# A helical minibinder against a Mycolicibacterium ESAT-6-like protein

The target was an ESAT-6-like protein from Mycolicibacterium.

Target sequence: MAADEVRVNAHEAFNTAHVVANHAQELHEELQRLTQEWANLSHGWQGVAASAYTQSWEEWQEGARKIVDVLSDEAEKLARAAAMYDETDSSSAHALNELDL

Starting binder: DDKLKKLKKKLKKLFKKIDKILELIVAAFKNLGVDVKEIRKALKEFLKPAEKFLDALGDDGDDLKKAQKKIKEILEKLEKIDDD

Predicted complex (target, then binder):
Amino acid sequence: MAADEVRVNAHEAFNTAHVVANHAQELHEELQRLTQEWANLSHGWQGVAASAYTQSWEEWQEGARKIVDVLSDEAEKLARAAAMYDETDSSSAHALNELDL
Amino acid sequence: DDKLKKLKKKLKKLFKKIDKILELIVAAFKNLGVDVKEIRKALKEFLKPAEKFLDALGDDGDDLKKAQKKIKEILEKLEKIDDD
Repeated sequence: MAADEVRVNAHEAFNTAHVVANHAQELHEELQRLTQEWANLSHGWQGVAASAYTQSWEEWQEGARKIVDVLSDEAEKLARAAAMYDETDSSSAHALNELDL
Repeated sequence: DDKLKKLKKKLKKLFKKIDKILELIVAAFKNLGVDVKEIRKALKEFLKPAEKFLDALGDDGDDLKKAQKKIKEILEKLEKIDDD
């Protein structure tokens, strides 16, 4: 039935949005920890190796942070899209669904 | 050396998490038509700095380069979505 497929797709989108948001938060936290580990690593090096890698690390960290930011934004967009489906579907869905599509 | 091995291990975990999230986003794009331009741009901007950093770390970066290849594969998938 088309109505059943719509409800399944909305629930899958909501579940996917939730999973993506959780993973984006985990990436954010891992990136923060990795940044601290780099500070600890470069401080413990004899200075020569840390100096040689500083530019490439800074570019890497900025790129990784941009990925995390974009993933967080996309998770929010997906969550809003899923919430719109869920909002439409949450009331007596079988009785009111014909209006939604 | 031990600190460097610890950093490489954490980098592998970060890449694996990025891969998982990107796979979920690709699936969502097929279902919901989510715009991939910003993700694709961020991945392209990340790949060169990641290669430079892994090359600067030396030969021990090979395992990390394998993890990065998965990100490149996902970028190629995202580019095909944009072309279509």

Binding was never measured; every structure and outcome here is a computed prediction.

## The ends of the binder's first helix

The first design was L4M+D83A. Binder L4 rested on target W45, while D83 had no stable contact. Binding probably persisted unchanged, and the starting binder remained the reference. M4 reached target L41 as well as W45, to no evident benefit, and A83 stayed off the interface.

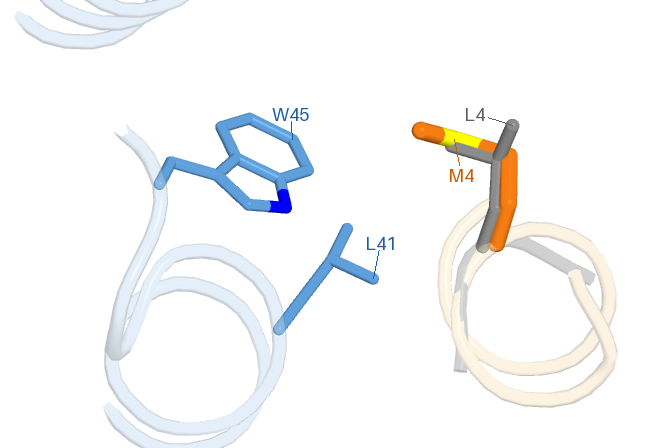
L4M beside target L41 and W45, with the old side chain gray, the new one orange and target residues blue. Only one of the repeated predictions is pictured each time, with dashes for its possible hydrogen bonds; only those that persist from model to model count as bonds in the text.

In L7F+L32M, binder L7 had touched target L34 and W38, and L32 had touched A13, L78 and Y85. The pair was predicted to enhance recognition and became the reference. F7 extended to target E37, L41 and W57, and M32 to A81 and A82. Both plausibly covered more nonpolar surface, though their contributions were not separated.

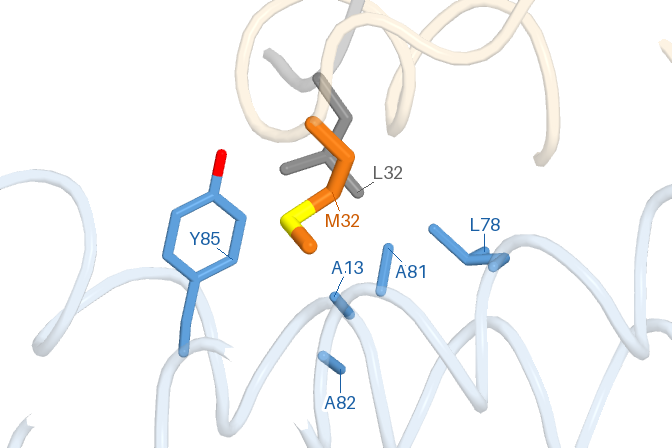
L32M with target A13, L78, A81, A82 and Y85.

Next came M32L+A56K+K80E. Binder M32 lay on the patch just described, A56 met target Y53, and K80 had no lasting contact. The modelled binder held on much like the reference, which was kept. L32 shifted toward target N9, A13 and T16, while K56 retained the backbone hydrogen bond to Y53 and packed against S56. Methionine at 32 thus seemed dispensable, at least in this combination.

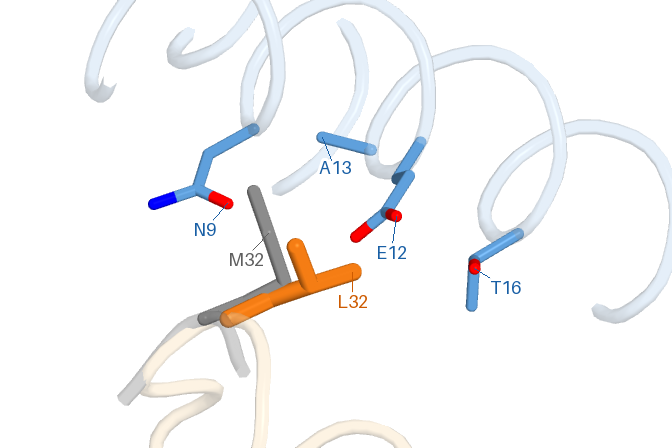
M32L near target N9, E12, A13 and T16, with the old binder laid onto the new pose.

F7R+A50P replaced the binder's ring beside target W38, L41 and W57, and an alanine that grazed W60. The prediction was far weaker binding, and the design was dropped. No reliable bound structure emerged. A charge in a nonpolar site or a proline inside the second helix could each have been responsible.

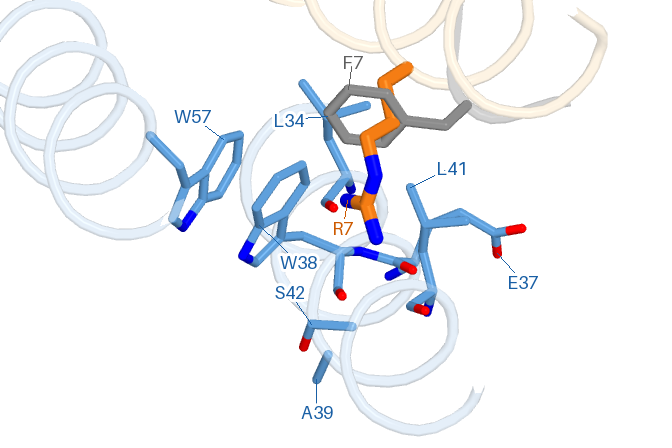
F7R near target L34, W38, L41 and W57, with the variant laid onto the earlier pose.

## The middle of the first helix and its neighbours

I21T altered a binder residue lying against target H23 and L71. Binding was expected to be stronger, and this became the reference. T21 kept both neighbours, added target V20 and hydrogen-bonded to H23. Threonine offers a methyl group and a hydroxyl, which probably suited this partly polar site.

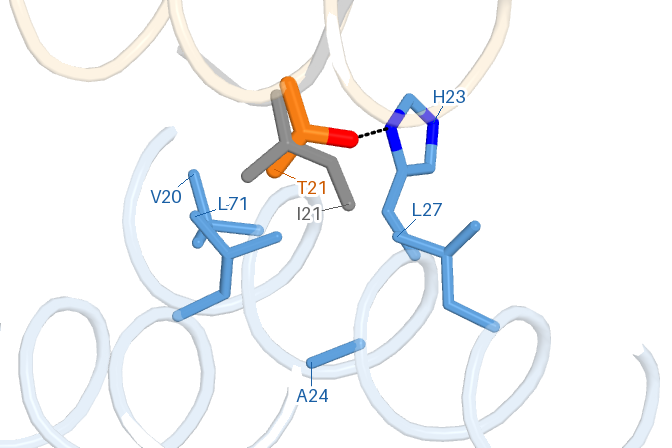
I21T among target V20, H23, L27 and L71.

In K17L+I25N+E38W, binder K17 had formed salt bridges with target E26 and E30, I25 had packed on V20 and E74, and E38 had paired with K77. The modelled interaction lost much of its strength, so the reference stood. L17 kept only packing, N25 touched only target V20, and W38 hardly engaged. Lost charge pairs and reduced nonpolar cover were both plausible causes.

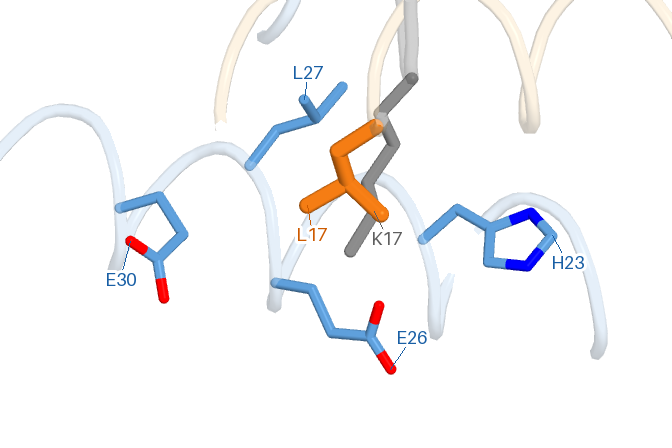
K17L with target H23, E26, L27 and E30.

F15M exchanged a binder ring that leaned on target W60. Binding probably improved, and the swap was carried forward. M15 only brushed W60, and a few packing contacts disappeared elsewhere, so the contacts did not explain the gain.

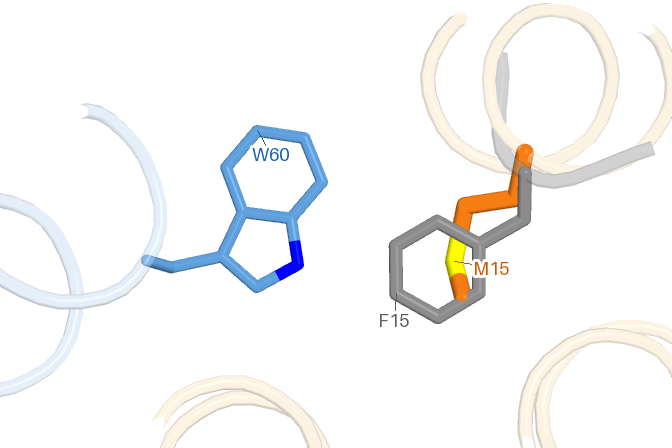
F15M beside target W60.

## The edges of the interface

E38D shortened a binder acid that paired with target K77 but also sat near the acidic D73 and E74. Recognition was predicted to remain intact, and the reference was unchanged. D38 kept the salt bridge and remained near target E74, so its electrostatic setting was probably similar.

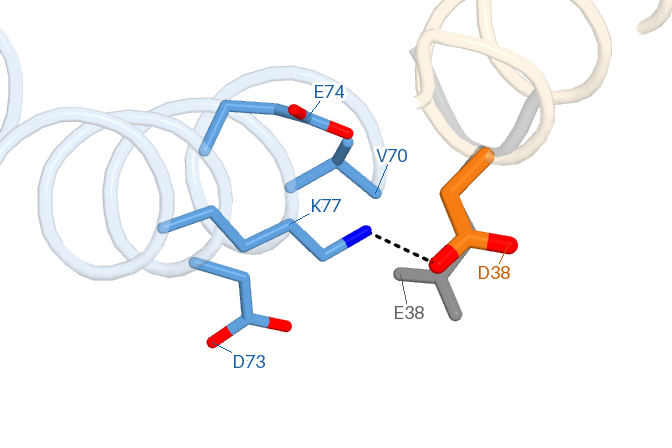
E38D with target V70, D73, E74 and K77.

N31K changed a binder residue that scarcely reached target N9. The modelled binder ended up level with the reference, and the swap was left behind. K31 formed a salt bridge with target E12, but such peripheral pairs compete with water and may add little.

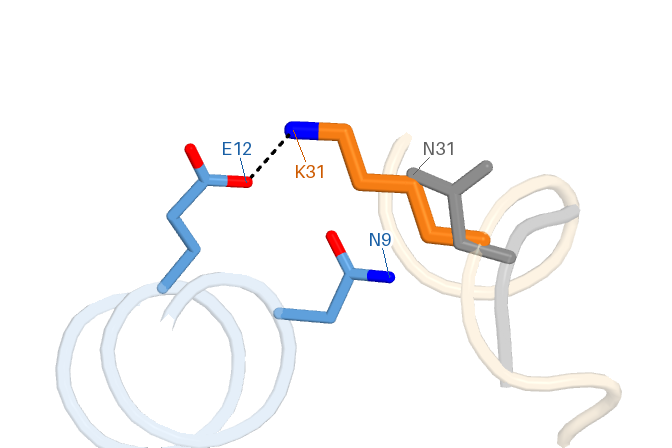
N31K near target N9 and E12.

A28G removed the binder methyl group that touched target T16 and L78. The prediction was unchanged binding, and alanine was retained. G28 only skimmed L78, suggesting that the methyl contributed little.

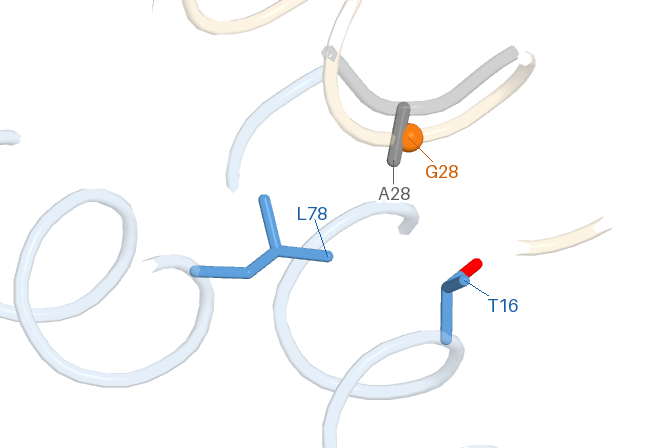
A28G with target T16 and L78.

## Around the target's L27, L34 and W60

K17M+F53Q replaced the binder lysine paired with target E26 and E30, and the ring set against W38, S56, W57 and W60. Binding was expected to be far weaker, and neither swap was kept. The model found no dependable pose. Removing a ring from the tryptophan cluster was a likely cause, but methionine also gave up the lysine's charge.

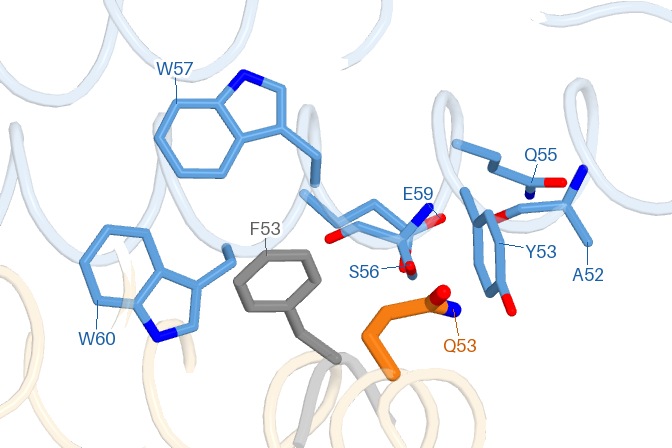
F53Q near target S56, W57 and W60, with the variant laid onto the earlier pose.

In L14V+K17Q+A28L, binder L14 had touched target E30 and L31, K17 had bridged E26 and E30, and A28 had met T16 and L78. The computed interaction lost strength against the reference, which stayed. V14 traded target L31 for L34, Q17 lost the salt bridges, and L28 added A13. Binder T21 also lost its hydrogen bond. The extra packing at 28 apparently could not offset these losses.

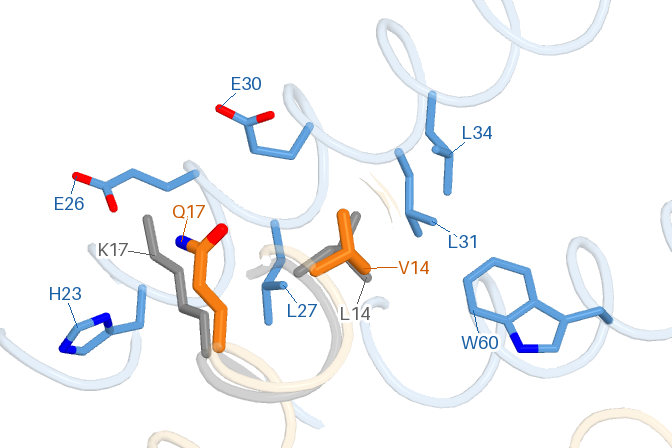
L14V and K17Q with target E26, L27, E30, L31 and L34.

L14F+I18T+F29L revisited binder L14, along with I18, which lay on target L27, and F29, which lay on E74 and L78. Binding probably improved, and all three swaps entered the reference. F14 spanned target L27, L31, L34, W60, A64 and V68, while T18 made only glancing contact and L29 kept the old partners. The ring may have filled a hydrophobic hollow between the target's helices, although it was never tested alone.

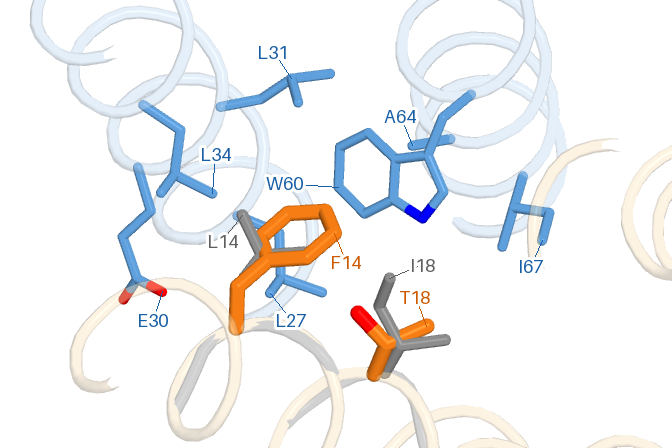
L14F and I18T with target L27, L31, L34, W60, A64 and I67.

K10R exchanged the binder lysine paired with target E37. According to the model, recognition stayed about the same, and lysine was kept. R10 preserved the salt bridge and added packing on target L34, but approached the positive R33, so attraction and repulsion may have balanced.

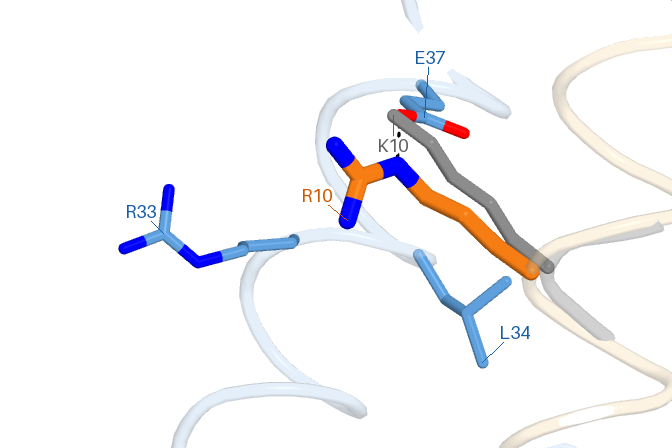
K10R with target R33, L34 and E37.

## Along the target's second long helix

I25K replaced a binder side chain nestled against target V20, E74 and L78. The result was a far weaker predicted binder, which was set aside. K25 gained a salt bridge and a backbone hydrogen bond with target E74 but left V20 and L78, and binder L29 lost its packing too. The polar bonds probably could not repay the lost hydrophobic contact.

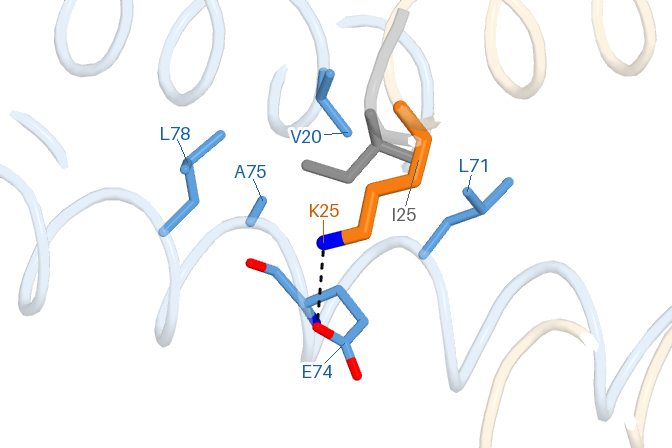
I25K with target V20, L71, E74 and L78.

In L24F+A28V+A42P, binder L24 had lightly touched target T16, V19 and V20, A28 had met T16 and L78, and A42 had rested on I67 and V70. The prediction was much weaker binding, so the reference held. F24 packed on target V19 and V20, V28 lost L78, and P42 added K66. The salt bridges to target E30 and E37 vanished. Proline may have distorted the helix, or the bulkier residues may have displaced the binder.

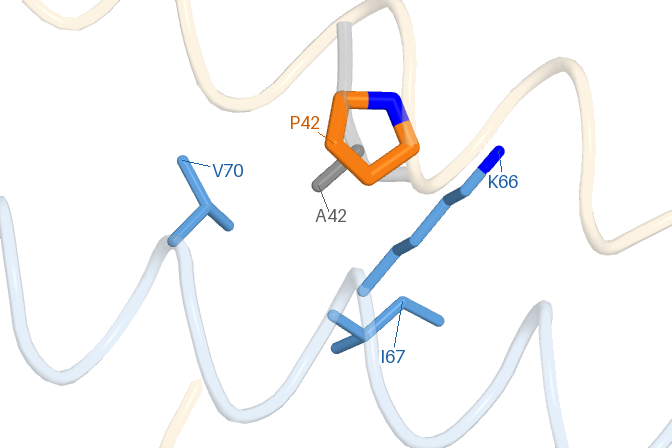
A42P with target K66, I67 and V70.

A50S added a hydroxyl to the binder residue grazing target W60. Binding was expected to be on par with the reference, and alanine stayed. S50 was just as marginal a contact, suggesting room for either small residue.

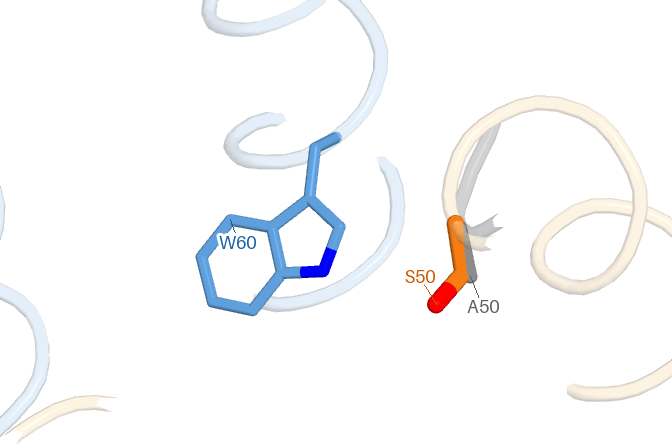
A50S beside target W60.

## What the target asks of a binder

The best design carried L7F+L14F+F15M+I18T+I21T+F29L+L32M. It was predicted to bind far better than the starting binder, with a confidently modelled interface.

Final binder: DDKLKKFKKKLKKFMKKTDKTLELIVAALKNMGVDVKEIRKALKEFLKPAEKFLDALGDDGDDLKKAQKKIKEILEKLEKIDDD

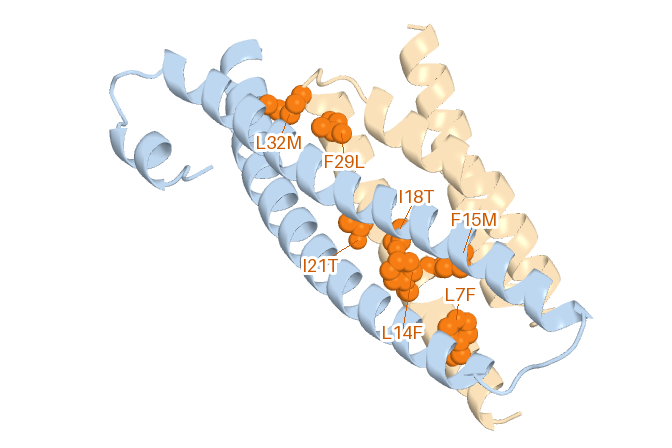
The final complex, with the target pale blue, the binder pale orange and the changed side chains as orange spheres.

The predictions favored a long hydrophobic face with aromatic anchors. Binder F7 and F53 met target W38 and W57, F14 lay between L31 and W60, and F46 covered W60 through I67. Farther along, binder I25, L29 and M32 gathered around target L78. Several of these residues arrived in combinations or were never varied, so their individual worth remained uncertain.

Polar groups were favored where they had a partner without sacrificing packing, as with binder T21 beside target H23. A positive residue at binder 10 faced target E37, and K17 faced E26 and E30. Every design lacking K17 fared worse, though always with other swaps present. Positions 28 and 50 tolerated small alternatives, while the swaps at 31 and the shorter acid at 38 offered no predicted gain.

The clearest thing to avoid was lysine at binder 25, even with a salt bridge on offer. With less certainty, the predictions also argued against asparagine there, charged or polar replacements for the rings at 7 and 53, and proline within the second helix.